Engineer: What is the target, and where does the binder sit on it?

Analyst: It is an acyltransferase, possibly just one domain of it. The site is a patch of strands and loops near the start of the chain, with a few side chains from further along. All structures and outcomes here are computed, and none is measured.

Engineer: The target sequence is MITIGKNFYLNAHCHLLGEITIGNDVLVGPKTIIWGRDHGISKDQLIREQNHIKDPIIIGNDVWIGANVTILKGVKIEDGAVIGAGSVVTKNVPENSICVGNPAKVVKYRS

The starting design, a 75-residue minibinder, is GSHYVLLVEIPKDFNISEALKAIAKALSELDEDAIISVNENHIMINFADPGVNIDLIEKKFKEALGKYVKIRRIQ

Predicted starting complex, target first:
Amino acid sequence: MITIGKNFYLNAHCHLLGEITIGNDVLVGPKTIIWGRDHGISKDQLIREQNHIKDPIIIGNDVWIGANVTILKGVKIEDGAVIGAGSVVTKNVPENSICVGNPAKVVKYRS
Amino acid sequence: GSHYVLLVEIPKDFNISEALKAIAKALSELDEDAIISVNENHIMINFADPGVNIDLIEKKFKEALGKYVKIRRIQ
Repeated sequence: MITIGKNFYLNAHCHLLGEITIGNDVLVGPKTIIWGRDHGISKDQLIREQNHIKDPIIIGNDVWIGANVTILKGVKIEDGAVIGAGSVVTKNVPENSICVGNPAKVVKYRS
Repeated sequence: GSHYVLLVEIPKDFNISEALKAIAKALSELDEDAIISVNENHIMINFADPGVNIDLIEKKFKEALGKYVKIRRIQ
């Protein structure tokens, strides 16, 4: 299930999978992957035989996601966040923060 | 592979983000899981479950997107 708010802009070559909620006034750069599920990886079964693990991705309002970003399952990106290009987002992103890197880390806040 | 892929061709004057929103709503109503790939002039929907009712899904997409888009099935 994917729900999307008002004034959403998404560039080319993006891929979306899983349960994703996107708020209002969100910008998404090209080549960005929003991926709301994974395989189970227990060593006792073949990976291809394991059930998928689904965790919702929640993107708030007034968010700018840069180009070539990967957002993984269960991540919440709070209102006003900025995700720098090339980042891999594995943990929640605080309100009005600017995150970059792999894994993405807060480097400053909007002012 | 053996899964259906729906290719939704988007006219250049059509809002691709609104098309994505309509597709997402239709998939949610059908409780279908899919990879959605957005390009400059098309949206590809790759279904993970080989048992999906592709006829029903296509009908829902046409209802949501209207006469402005062309939908093709790709093996």

How do they meet?

Analyst: The binder's second strand pairs backbone to backbone with the target's His13, Cys14 and Leu16. Its first helix lies against the target's Met1, Ile2, Ile4 and Phe8, and its Asp33 forms salt bridges with the target's Arg37 and Lys54.

Engineer: The first round changes the binder with E40V. Glu40, in a loop, rests against the target's Ala12. What happens?

Analyst: Computed binding goes up, so this becomes the working design. Val40 still touches Ala12, and the binder's Ser28 gains a hydrogen bond to the backbone of target Ile2. A small nonpolar side chain probably suits alanine's methyl group better than a charged one does.

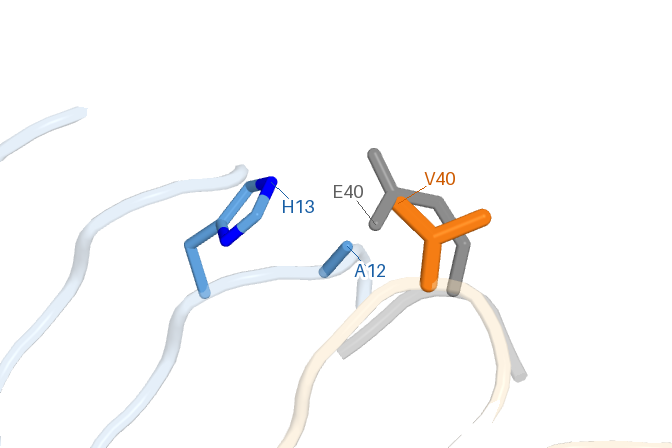
E40V beside the target's Ala12 and His13, with the old side chain gray, the new one orange and target residues blue. These views use one predicted model apiece and draw its polar contacts as dashes; the discussion ignores those that don't recur across predictions.

Engineer: What about A34M? The binder's loop residue Ala34 only grazes the target's Leu16 and Leu17.

Analyst: That brings a predicted loss, and alanine stays. Methionine makes no closer contact. The binder's Asp33 now packs against target Arg37, but its Leu20 loses target Leu10, its Ile35 loses target Leu17, and the Ser28 bond disappears. The longer side chain may disturb how the binder sits.

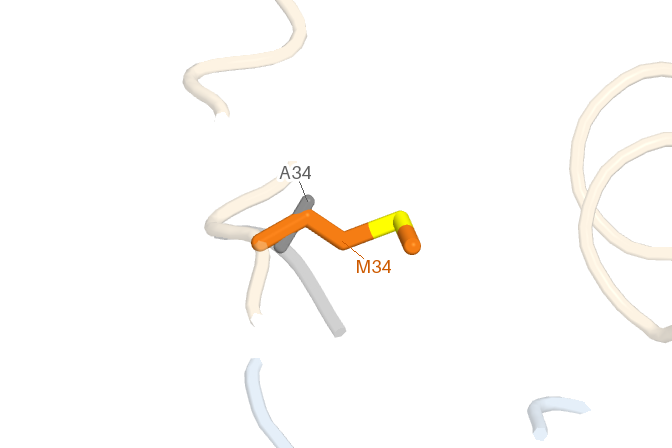
A34M, with no target residue near enough to show.

Engineer: And A34V, at that same lightly touching alanine?

Analyst: Computed binding goes down, so the change is dropped. Valine brushes the target's Leu16, Leu17 and Gly18, and the Ser28 bond is missing. Such faint contacts offer no clear explanation.

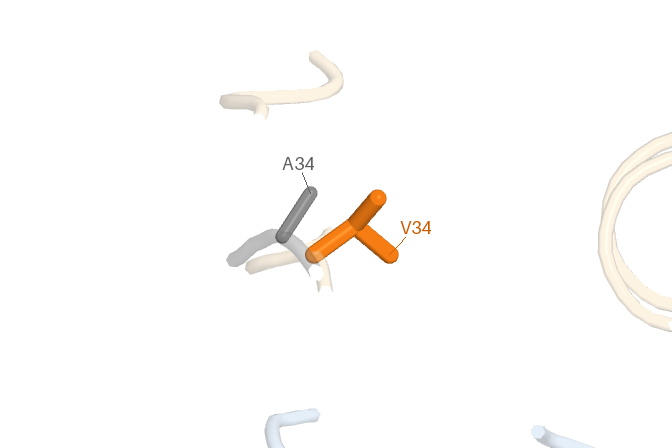
A34V, with no target residue within drawing distance.

Engineer: The next round combines D33E and V38T. Asp33 makes the salt bridges, while the binder's Val38 touches target Leu10 and pairs with the backbone of His13 and Cys14.

Analyst: Predicted binding holds level, and neither is kept. Glu33 retains the salt bridges and packs against the target's Leu17 and Arg37. Thr38 preserves valine's contacts and adds hydrogen bonds to the target backbone at Asn11, His13 and Cys14. Keeping the charge at one position and the shape at the other may be enough, though their effects could also cancel. The Ser28 bond vanishes here too, so its absence need not mean a loss.

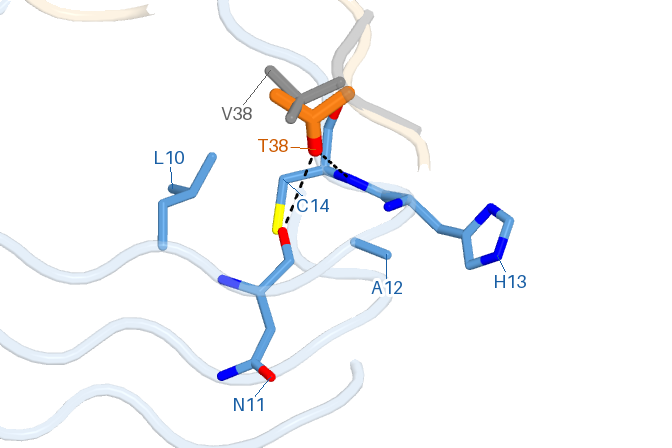
V38T with the target stretch from Leu10 to Cys14.

Engineer: How does I36L fare? The binder's Ile36 pairs through its backbone with target Leu16.

Analyst: It gives a predicted loss and is set aside. Leucine keeps the pairing and reaches target Ile2, while the Ser28 bond goes. Isoleucine branches next to the backbone, which favors strands, so leucine may support this one less well.

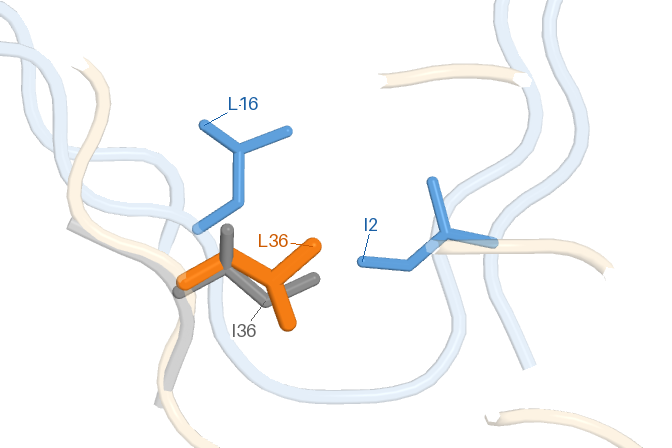
I36L near the target's Ile2 and Leu16.

Engineer: Then N39T, where the binder's loop residue Asn39 hydrogen bonds to target His13?

Analyst: Computed binding falls sharply, and asparagine stays. Threonine only skims the target's Ala12 and His13, without that bond. The binder's Ser17 gains a bond to the backbone of target Phe8, but its Leu20 loses Phe8 and the Ser28 bond goes. Asparagine's reach, or the loop shape it allows, probably matters.

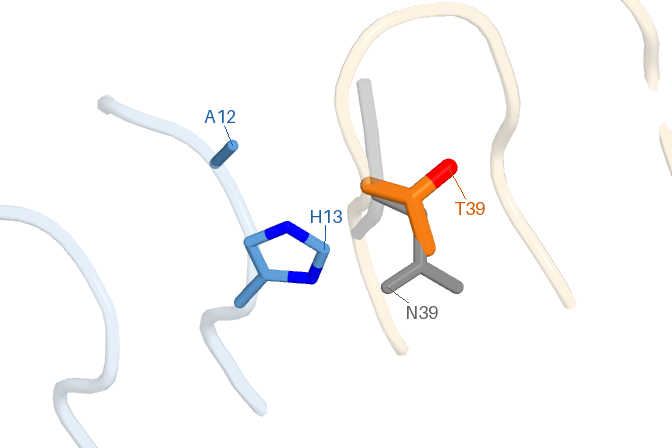
N39T next to the target's Ala12 and His13.

Engineer: What does V38Y do to the strand valine that sits against target Leu10 and pairs with His13 and Cys14?

Analyst: The predicted loss is large, so valine remains. No reliable bound arrangement emerges, leaving no contacts to interpret. The ring is plausibly too bulky for a spot where the two backbones run so close.

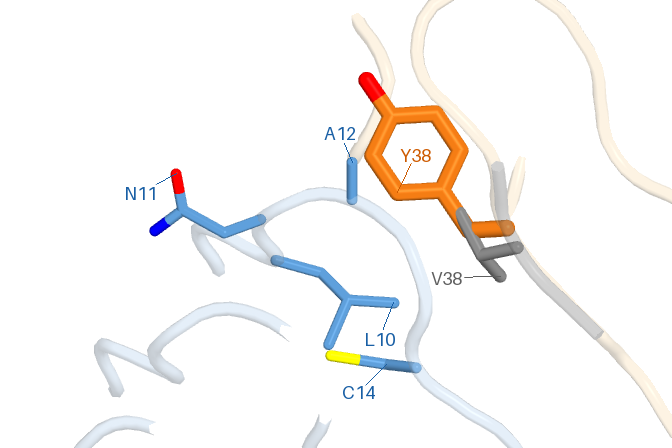
V38Y among the target's Leu10, Asn11, Ala12 and Cys14.

Engineer: Now S17F with V40Q. The binder's helix residue Ser17 touches target Phe8 and hydrogen bonds to the backbone of Leu10, and Val40 touches target Ala12.

Analyst: Computed binding drops steeply, and both are discarded. The binder has no trustworthy placement. Phenylalanine removes a hydroxyl and adds bulk, while glutamine makes position 40 polar again. Either could be responsible.

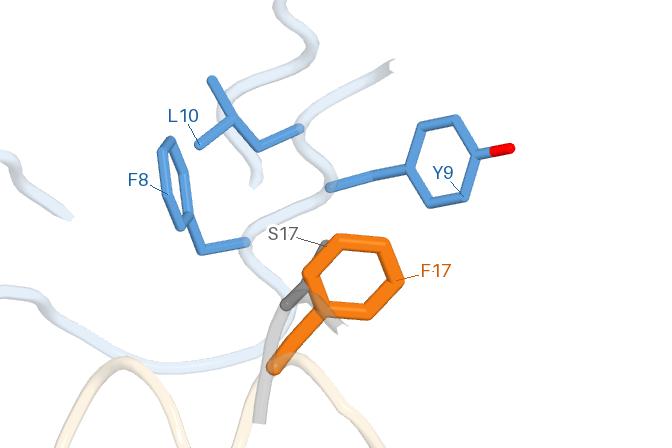
S17F beside the target's Phe8, Tyr9 and Leu10.

Engineer: And S37T? The binder's strand residue Ser37 lies against target His15 and hydrogen bonds to it.

Analyst: A large predicted loss, so serine is retained. Threonine keeps both interactions. Elsewhere the binder's Leu20 loses target Leu10, and its Ser17 gains a bond to the backbone of target Phe8. The extra methyl might shift the fit, but the contacts don't account for so big a drop.

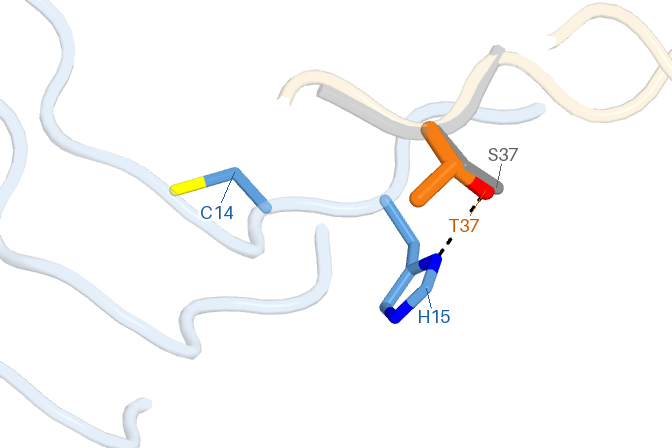
S37T with the target's Cys14 and His15.

Engineer: What if V38R replaces the valine against target Leu10, in the paired strand?

Analyst: Computed binding goes far down, and the working design stands. Arginine keeps the pairing, touches the target's Leu10 and Ala12, and bonds to Leu10's backbone. The binder's Ile36 also reaches target Ile2. However, the binder's Ser17 trades its Phe8 packing and Leu10 bond for a bond to Phe8's backbone, and its Lys21 loses a bond to target Gly5. As with tyrosine, size is the likely problem, here apparently unsettling the helix.

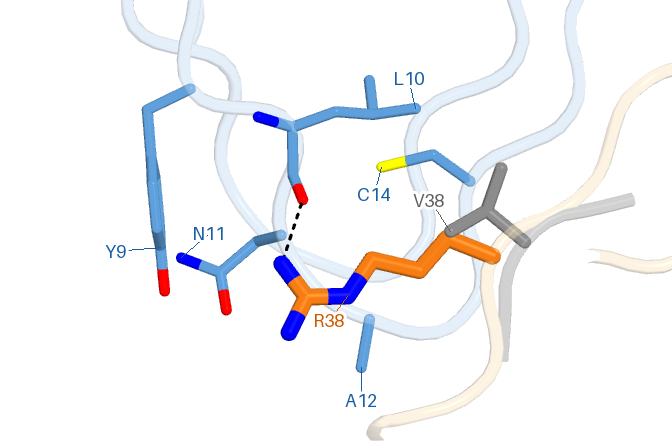
V38R amid the target's Tyr9, Leu10, Asn11, Ala12 and Cys14.

Engineer: Next is K21F. In the binder's helix, Lys21 leans on target Ile4 and makes that bond to the backbone of Gly5.

Analyst: This is a heavy predicted loss, and lysine stays. The complex can't be modelled with confidence. Lysine offers a flexible, greasy stem and a hydrogen-bonding tip, and a rigid ring probably cannot do both jobs.

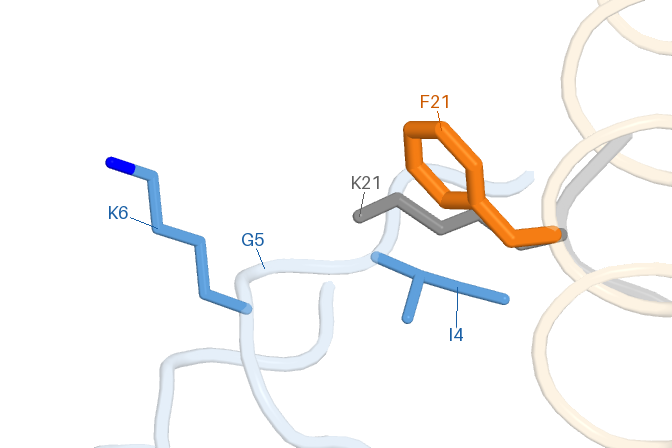
K21F near the target's Ile4, Gly5 and Lys6.

Engineer: How about I36V, at the isoleucine paired with target Leu16?

Analyst: Computed binding goes down, so it isn't adopted. The pairing survives, and the binder's Ser17 picks up target Tyr9, which doesn't explain a loss. Valine has isoleucine's branching and leucine has its size, yet both do worse, suggesting that the position needs the two together.

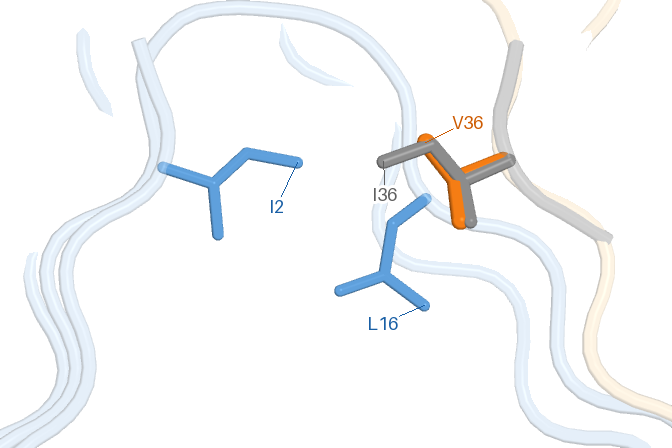
I36V with the target's Ile2 and Leu16.

Engineer: And I35L? The binder's strand residue Ile35 nestles against the target's Leu17 and Trp35.

Analyst: That yields a predicted gain and joins E40V in the working design. Leucine touches the same partners, so the contacts alone don't show why. Its branch sits further from the backbone and may fit this hydrophobic surface more snugly.

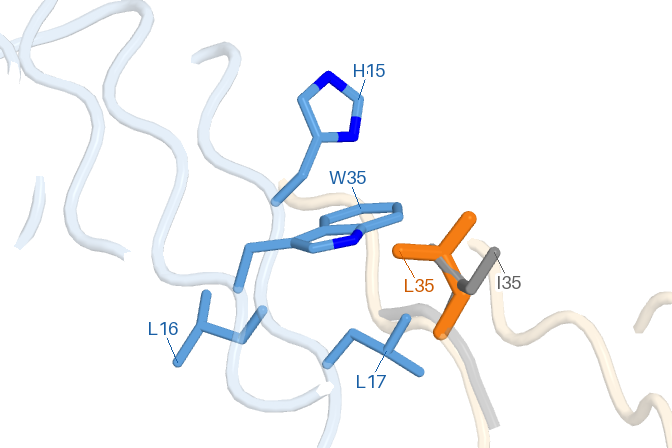
I35L among the target's His15, Leu16, Leu17 and Trp35.

Engineer: What comes of A48F? The binder's loop residue Ala48 hardly reaches target Arg37.

Analyst: Computed binding is essentially unchanged, and alanine stays. The ring only brushes the target's Leu17 and Arg37, while the binder's Leu20 loses target Leu16. The added surface seems too loosely placed to help.

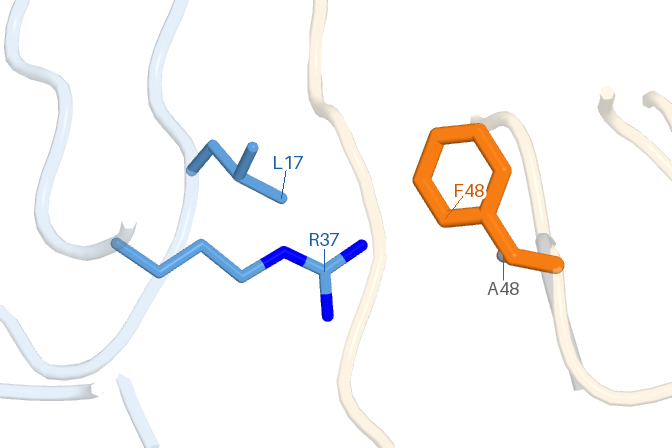
A48F beside the target's Leu17 and Arg37.

Engineer: And V52T, at a binder loop residue with no lasting target contact?

Analyst: There is no real predicted difference, so valine is kept. Threonine doesn't engage the target either, as one might expect of a similar shape away from the interface.

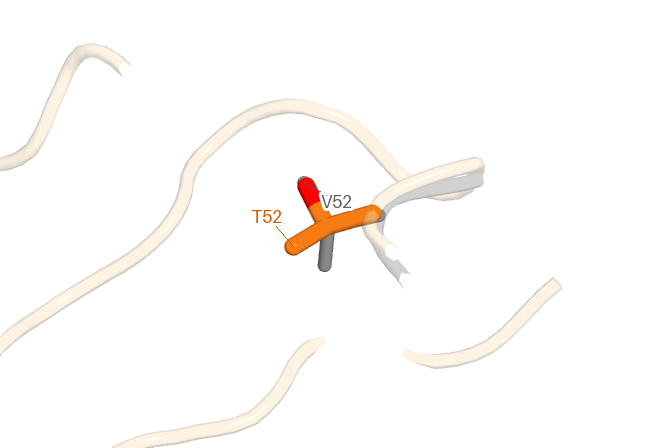
V52T, with no target residue close enough to appear.

Engineer: This round pairs A34V with A48F. In the binder, Ala34 grazes the target's Leu16 and Leu17, and Ala48 grazes its Arg37.

Analyst: Computed binding goes up, and both enter the working design. Val34 still only brushes the target, but Phe48 now packs against target Arg37. The binder's Asp33 adds contact with the target's Gly18 and Lys54, its Ser17 gains target Tyr9, and its Leu20 loses target Leu16. Since A48F alone was neutral, valine may help seat the ring and the nearby loop. The earlier loss with A34V came before I35L, so that neighbor could matter too.

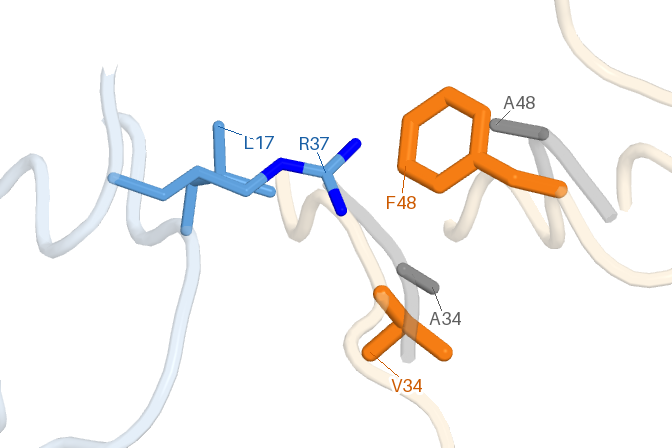
A34V and A48F with the target's Leu17 and Arg37.

Engineer: What about S17W? The binder's Ser17 now touches the target's Phe8 and Tyr9 and bonds to the backbone of Leu10.

Analyst: The result is a large predicted loss, and serine stays. Tryptophan keeps those interactions and also packs against Leu10, but the binder's Leu20 loses that same partner. The ring probably crowds the helix, which would also fit the round containing S17F.

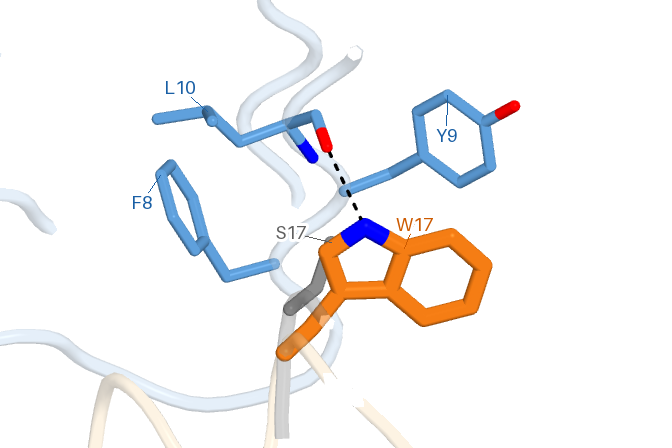
S17W against the target's Phe8, Tyr9 and Leu10.

Engineer: Which design comes out best overall?

Analyst: The one carrying E40V, I35L, A34V and A48F, with a confidently modelled interface and a large predicted gain over the start. Its sequence is GSHYVLLVEIPKDFNISEALKAIAKALSELDEDVLISVNVNHIMINFFDPGVNIDLIEKKFKEALGKYVKIRRIQ

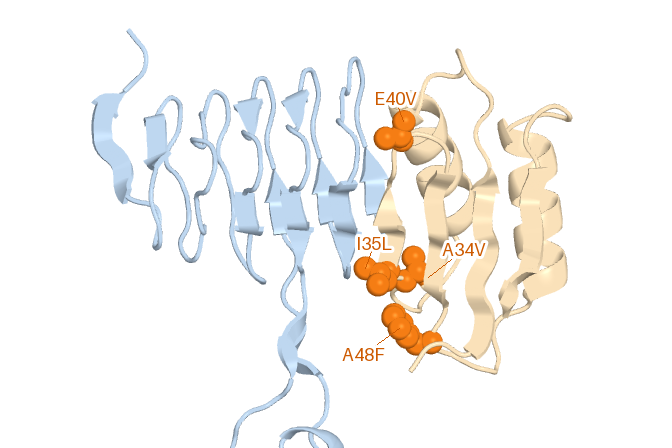
The final complex, with the target pale blue, the binder pale orange and side chains that differ from the start as orange spheres.

Engineer: So what does this target want from a binder?

Analyst: The predictions favor a strand paired with the target's His13, Cys14 and Leu16. Along that binder strand, they prefer leucine at 35 against the target's Leu17 and Trp35, isoleucine at 36, serine at 37 for target His15, and a compact residue such as valine at 38. In the following loop, they favor asparagine at 39 for target His13 and valine over glutamate at 40.

On the binder's helix, the favored arrangement has a small Ser17 and a flexible Lys21 bonding to the target backbone, while Leu20 and Ala24 cover the target's hydrophobic Ile2, Ile4, Phe8 and Leu10. An acidic residue at binder position 33 complements the target's Arg37 and Lys54, with Phe48 helping when accompanied by Val34.

The predictions argue against bulky residues at binder positions 17, 21 and 38, and against even the modest changes tried at 36, 37 and 39. Extra contacts at one residue are a poor guide when they cost its neighbors their fit.